# Side-chain requirements of a minibinder against a Streptomyces UDP binding domain

The surface covered by the binder is built mostly from loops and short stretches of helix, where methionine, proline and tryptophan side chains lie among charged ones. It belongs to a UDP binding domain-containing protein from *Streptomyces filamentosus*, and the sequence used may represent just one domain.

Target sequence: MDVNDLQPRRAIARLKEELGGLRGRRIALLGLTFKAGTDDMREAPSAIIASRLVSEGAELTGWDPMARLRDEAPWNRLERAKTVIEAVTGCDAAMIVTEWPMLTEVDWASAASVMKTPFLFDGRNLLDPPLLQKHGFTYMSVGRATVRPGTTPSTAMLFSPEAASSSPH

Starting minibinder, 79 residues: MVTDEEIEELLEEAYEELPEDPNTMLEIFYSTFFDKLEEVFEERGEEFELSEELWERIEELMEEYFEEIKEVVKERRRQ

Backbone model:
């Protein structure tokens, strides 16, 4: 049995739970094609996710460097952005749906600063959770625990440099 | 059929068209390249189709450009 890393219904349920509902939320979809390097949209997880989010009352933006979107549902309900920063501006959450390589090079600190709430669901487990946490994101991913800003690692207390540097020497 | 030489030419053209904003360089590079590739298919009367083999060849040739642009982005973000 193949493990399906991204399951649209489960991803949406987790996002809905984290946001306290989807009605009136702005959500960015990062990646729209079925997979990186393809232009096939007909069976893309993004189409299922977009249709469901719209039906739950969300407003959508989308970004993809390759996708060619027809003027039909669900795409006619999605505002297309040319950049990731544009896509996430003013958003309550973003979802990575397609693992485009340049997503690792996005300035996620800037992305966090322009989002209403820096929530990222990484549907492809592409990004580094500590990096997103460092920039203030609640980072959700497939098959892994949600990472939240302000989590205190217990092992770091054993070698606290702050205690050492506060010594009068 | 698109050759490696033609792919490299499109990558070079996309590289020459990089925007000044480091936050958009990689995104615009990819989208510009794919727009140009689609134009090649259209000029030849072919349906734009990105096979796994073609994508693998593109990824291989694109890697040097990707790494170069990453360094440009990194440098400009320091300024």
């Amino acid at each position: 049995m193949d493990v399906n890393d991204l399951q649209p219904r489960r991803a949406i349920a987790r996002l809905k739970e984290e946001l306290g509902g989807l009605r009136g939320r702005r959500i960015a979809l990062l990646g729209l094609t079925f997979k990186a390097g393809t232009d096939d949209m007909r069976e893309a997880p993004s189409a299922i996710i977009a249709s469901r989010l719209v039906s739950e009352g969300a407003e959508l933006t989308g970004w993809d460097p390759m996708a060619r979107l027809r003027d039909e549902a669900p795409w006619n309900r999605l505002e297309r952005a040319k950049t990731v920063i544009e896509a996430v501006t003013g958003c309550d959450a973003a979802m990575i749906v397609t693992e485009w390589p340049m997503l690792t090079e996005v300035d996620w600190a800037s992305a966090a600063s322009v989002m209403k709430t820096p929530f990222l669901f990484d549907g492809r487990n592409l990004l580094d959770p500590p990096l997103l946490q460092k920039h203030g994101f609640t980072y959700m991913s497939v098959g892994r625990a949600t990472v939240r800003p302000g989590t205190t690692p217990s092992t770091a207390m054993l070698f606290s440099p702050e205690a050492a540097s506060s010594s009068p020497h | 059929m698109v050759t490696d030489e033609e792919i490299e030419e499109l990558l070079e053209e996309a590289y020459e068209e990089l925007p000044e904003d480091p936050n958009t360089m990689l995104e615009i590079f990819y989208s510009t390249f794919f727009d140009k590739l689609e134009e090649v298919f259209e000029e030849r009367g072919e349906e734009f189709e990105l096979s796994e083999e073609l994508w693998e060849r593109i990824e291989e040739l694109m890697e040097e450009y990707f790494e170069e642009i990453k360094e440009v982005v990194k440098e400009r973000r320091r300024q």

The binder meets this surface with its second and third helices and the loop between them. Each round mutates the incumbent, the best design so far, and is judged against it. All structures and effects on binding described here are inferred by computation, not observed in experiments.

## Round 1: L50Q

L50Q places a polar amide in the binder's loop, where Leu50 rests against the target's Gly37 and Met66. Predicted affinity is much lower, and the starting design stays. No reliable binding arrangement emerges, perhaps because glutamine is a poor partner for the nonpolar methionine.

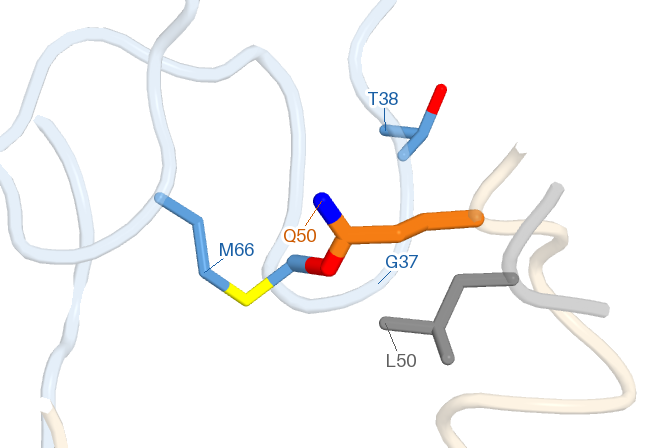
L50Q near the target's Gly37, Thr38 and Met66, with the old side chain gray, the new one orange and target residues blue. Each close-up shows one of several predicted models, with close polar atoms joined by dashes; the discussion ignores those that don't recur across predictions.

## Round 2: N23Y and F34Y

Both mutations introduce tyrosine into the binder's second helix. Asn23 only grazes the target's Asp107, whereas Phe34 lies against its Met66 and Trp100. The pair is predicted to diminish binding sharply and is discarded. The complex cannot be modelled with confidence. A hydroxyl may be hard to bury at position 34, although N23Y could also be responsible.

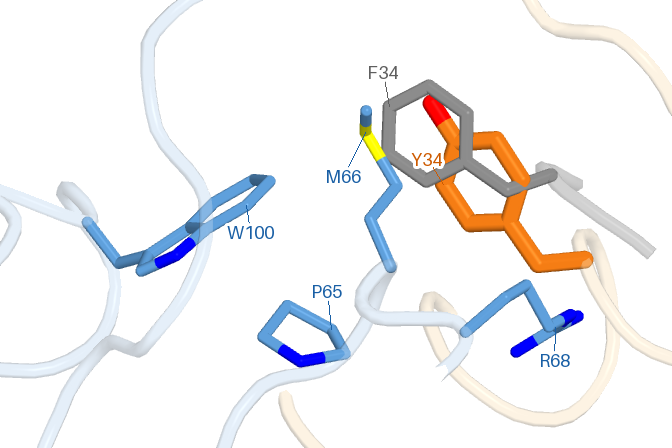
F34Y beside the target's Pro65, Met66, Arg68 and Trp100.

## Round 3: L26S and F48H

The binder's Leu26 contacts the target's Met102 and Glu105, and its loop residue Phe48 contacts the target's Met66. With L26S and F48H, the design is expected to be a far weaker binder, so the incumbent stands. Its placement becomes uncertain. Each mutation sets a smaller, more polar group beside a methionine, and either could explain the loss.

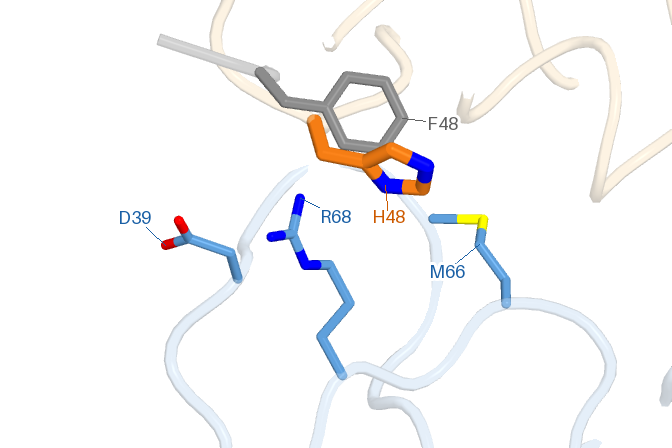
F48H with the target's Asp39, Met66 and Arg68.

## Round 4: F66Y and R77P

F66Y and R77P alter the binder's third helix. Phe66 covers the target's Pro101 and Met102, while Arg77 hydrogen-bonds to the backbone of target Glu105 and leans on Asp107. Predicted affinity is far lower, and neither is kept. No dependable complex results. Proline cannot supply arginine's hydrogen bond and tends to break helices, but the tyrosine hydroxyl may share the blame.

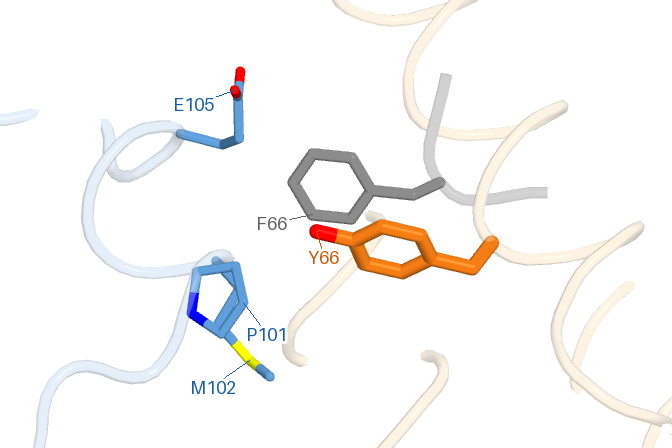
F66Y next to the target's Pro101, Met102 and Glu105.

## Round 5: F34M

F34M exchanges the binder's aromatic ring at target Met66 and Trp100 for a flexible, still hydrophobic chain. This single mutation is predicted to diminish binding greatly and is dropped. The binder finds no well-defined position, suggesting that the site needs the flat, rigid shape of phenylalanine as well as its hydrophobicity.

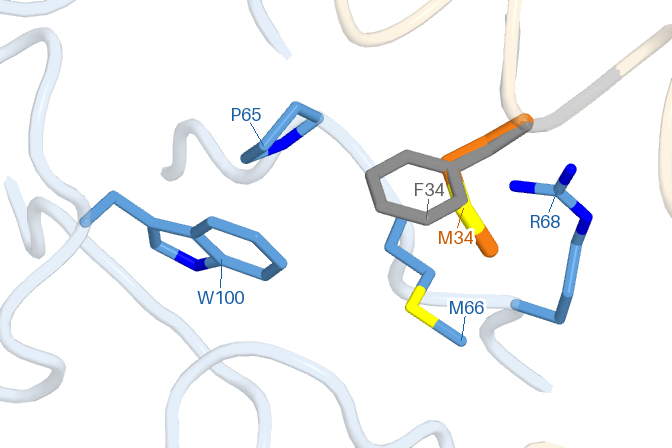
F34M, superposed on the earlier design's pose, with the target's Pro65, Met66, Arg68 and Trp100.

## Round 6: L18F and V73L

L18F and V73L enlarge binder residues in a loop and the third helix, respectively, neither in sustained contact with the target. The variant is expected to be a much weaker binder and is set aside. Its docking is unresolved, which interface contacts do not explain. The extra bulk might disturb the binder's own fold.

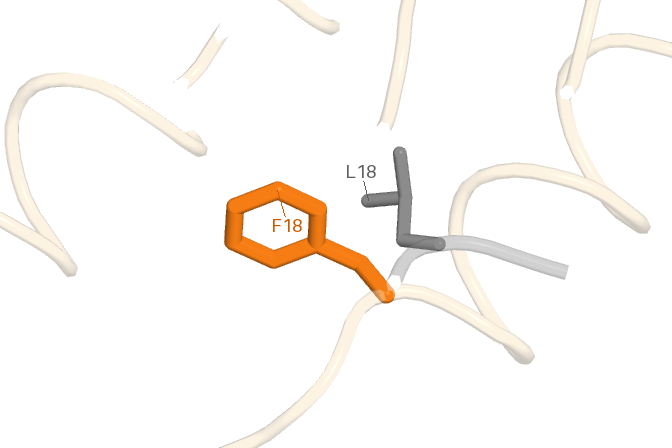
L18F, with no target residue near enough to be drawn.

## Round 7: F34E and F66Y

F34E brings a carboxylate to where the binder meets target Met66 and Trp100, and F66Y adds a hydroxyl to the ring over target Pro101 and Met102. Predicted affinity is again much lower, leaving the incumbent in place. The model offers no trustworthy contacts. Burying a charge is probably costly, in keeping with the other losses at position 34, but neither mutation is isolated.

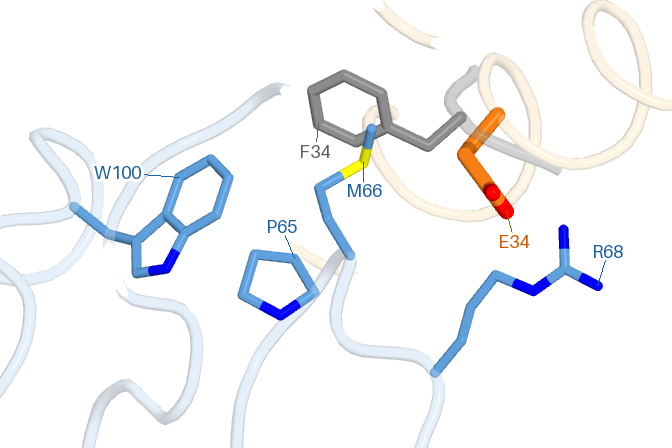
F34E among the target's Pro65, Met66, Arg68 and Trp100.

## Round 8: L50F

L50F puts an aromatic ring in place of the binder's leucine at target Gly37 and Met66. It is predicted to diminish binding severely and is not retained. No convincing complex forms in the model. Taken with L50Q, this suggests a site with little room that favors a compact aliphatic side chain.

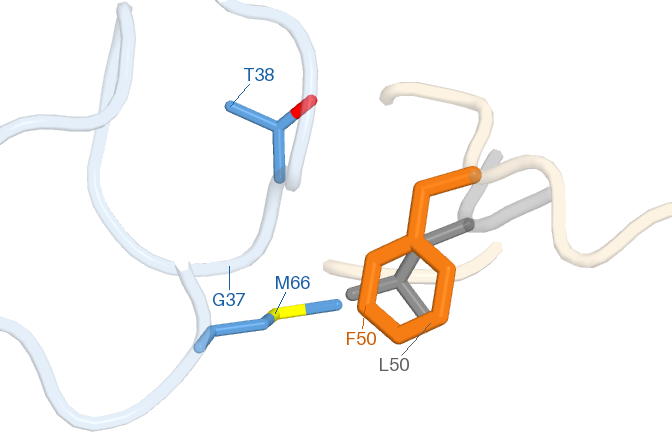
L50F facing the target's Gly37, Thr38 and Met66.

## Round 9: E27I and E52W

E27I and E52W replace binder glutamates with hydrophobic residues. Glu27 nestles against the target's Trp63, Thr83 and Val84 and hydrogen-bonds to the Val84 backbone; Glu52 only brushes target Lys35. A far weaker binder is expected, and both glutamates stay. The variant has no settled orientation. Isoleucine's side chain cannot form that hydrogen bond, a plausible cause, though the tryptophan may also interfere.

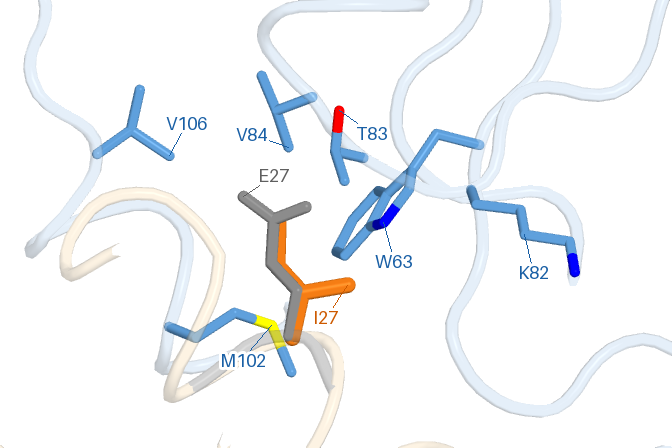
E27I, overlaid on the earlier design's pose, with the target's Trp63, Lys82, Thr83, Val84, Met102 and Val106.

## Round 10: W55S and F66W

W55S shrinks the binder residue lying across target Ala36, Gly37 and Trp100, while F66W enlarges the one on Pro101 and Met102. Together they are predicted to diminish binding substantially, and the incumbent remains. The interface cannot be placed reliably. A gap at one site or crowding at the other could account for this.

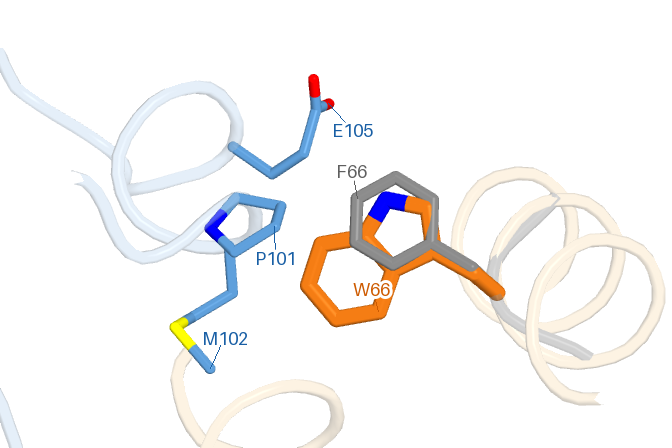
F66W, set onto the earlier design's pose, with the target's Pro101, Met102 and Glu105.

## Round 11: L26N

L26N substitutes a polar residue of similar size for the binder's leucine at target Met102 and Glu105. Predicted affinity is much lower, so leucine is kept. The binding mode is left undefined. As with serine earlier, the likely cost is lost nonpolar contact with the methionine, and asparagine is also less suited to a helix.

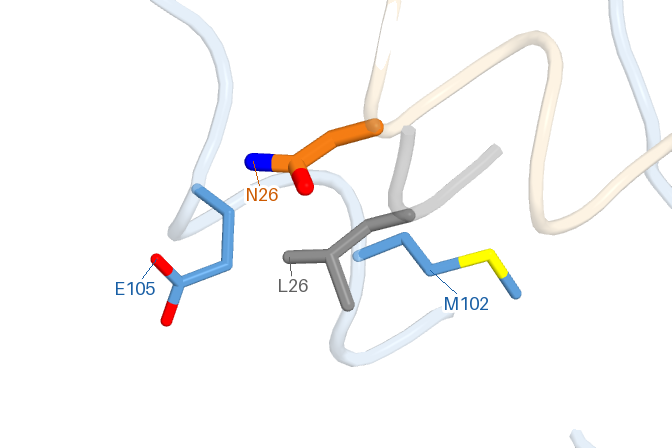
L26N alongside the target's Met102 and Glu105.

## Round 12: E49R

E49R reverses the charge of a binder loop residue that has no lasting contact with the target. The mutation is predicted to boost binding, and the variant becomes the incumbent. Arg49 reaches the target's Asp39, lying against it and forming a salt bridge. The gain probably comes from offering a positive charge near this acidic residue.

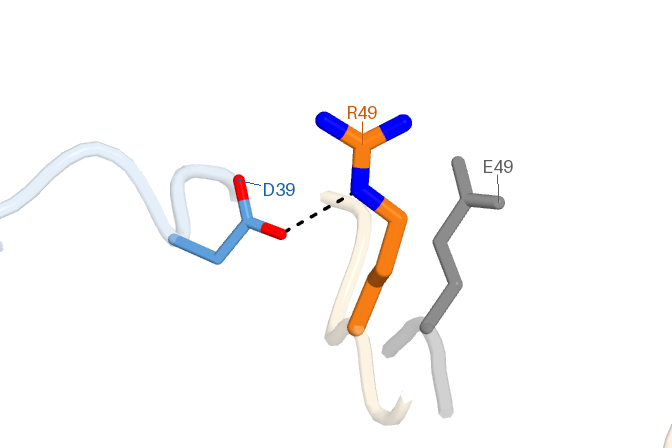
E49R and the target's Asp39.

## Round 13: Y30R and D35Q

In the incumbent, Tyr30 spans the target's Pro65, Trp100, Pro101 and Met102, and Asp35 forms a salt bridge with target Arg68. Adding Y30R and D35Q is expected to give a much weaker binder, so neither is adopted. No credible arrangement is found. Arginine brings charge into a nonpolar patch and glutamine gives up an ion pair; their effects cannot be separated.

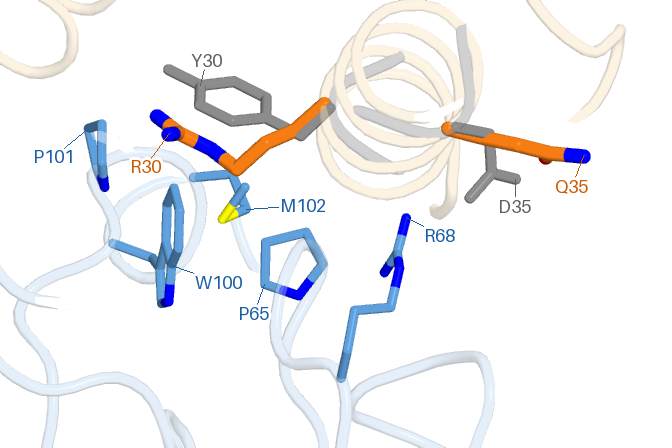
Y30R and D35Q, superposed on the earlier design's pose, with the target's Pro65, Arg68, Trp100, Pro101 and Met102.

## Round 14: T24A and E46L

T24A trims a binder residue that now only skims target Thr83, and E46L removes a loop charge with no persistent target partner. Predicted affinity is higher, and both join E49R in the incumbent. Ala24 still skims Thr83, and Leu46 makes no stable contact. Elsewhere, binder Glu52 gains a salt bridge with target Lys35, while Arg49 loses its bridge to Asp39 and Trp55 loses contact with Ala36. These shifts do not clearly explain the gain or assign it to either mutation.

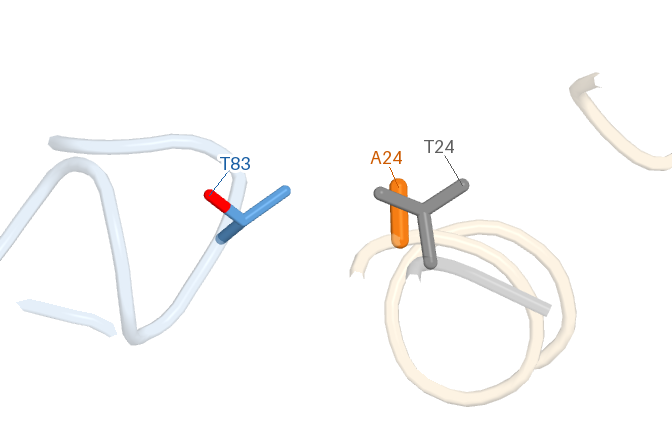
T24A beside the target's Thr83.

## Round 15: L50V and L61Y

L50V shortens the binder's loop leucine, which by now touches only target Met66. L61Y changes a third-helix residue with no regular target contact. The result is expected to be a stronger binder, and both are carried forward. Val50 keeps the Met66 contact and its backbone hydrogen-bonds to target Asp39, while binder Phe66 gains contact with target Glu105. Tyr61 remains outside the interface. A compact aliphatic residue may let the loop settle closer, consistent with the losses for glutamine and phenylalanine, though L61Y could contribute indirectly.

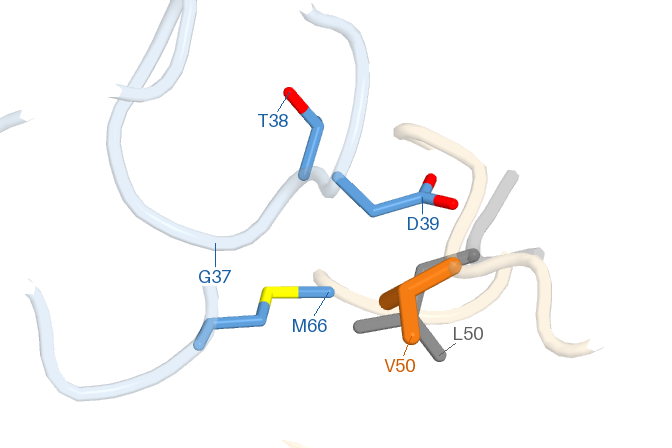
L50V with the target's Gly37, Thr38, Asp39 and Met66.

## The resulting design and what the target favors

The best design carries T24A, E46L, E49R, L50V and L61Y. Its predicted affinity is far higher than that of the start, and its interface is modelled with confidence.

Final sequence: MVTDEEIEELLEEAYEELPEDPNAMLEIFYSTFFDKLEEVFEERGLEFRVSEELWERIEEYMEEYFEEIKEVVKERRRQ

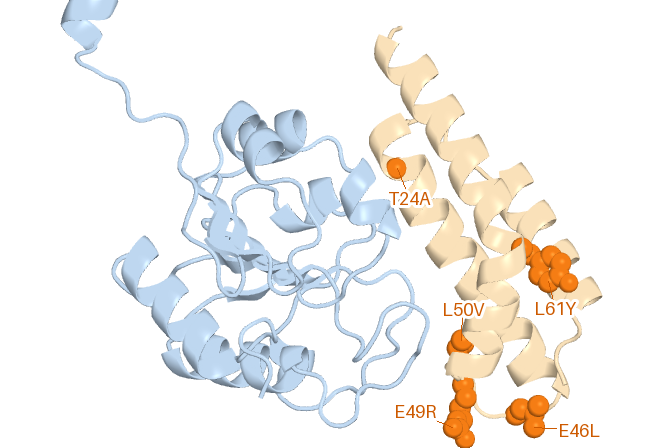
The final complex, with the target pale blue, the binder pale orange and side chains that differ from the start as orange spheres.

The predictions favor a hydrophobic center on the target's Pro65, Met66, Trp100, Pro101 and Met102. Single mutations give the clearest evidence for the binder's phenylalanine at 34, leucine at 26 and a compact aliphatic residue at 50, where the best design has valine. Aromatic Tyr30, Phe48, Trp55 and Phe66 complete the binder's nonpolar face, although each is tested only in combination.

Around this center, the models favor complementary polar groups. Binder Glu27 and Arg77 hydrogen-bond to the target backbone at Val84 and Glu105, respectively. Binder Asp35 and Glu38 pair with target Arg68, binder Glu52 with target Lys35, and binder Lys70 with target Glu105. Arginine is preferred to glutamate at binder position 49, though its salt bridge does not persist.

The predictions argue against polar residues at binder positions 26 and 50, an aromatic ring at 50, and replacing Phe34 even with methionine. More tentatively, they discourage proline in the third helix and added bulk at positions 18 and 73, away from the interface.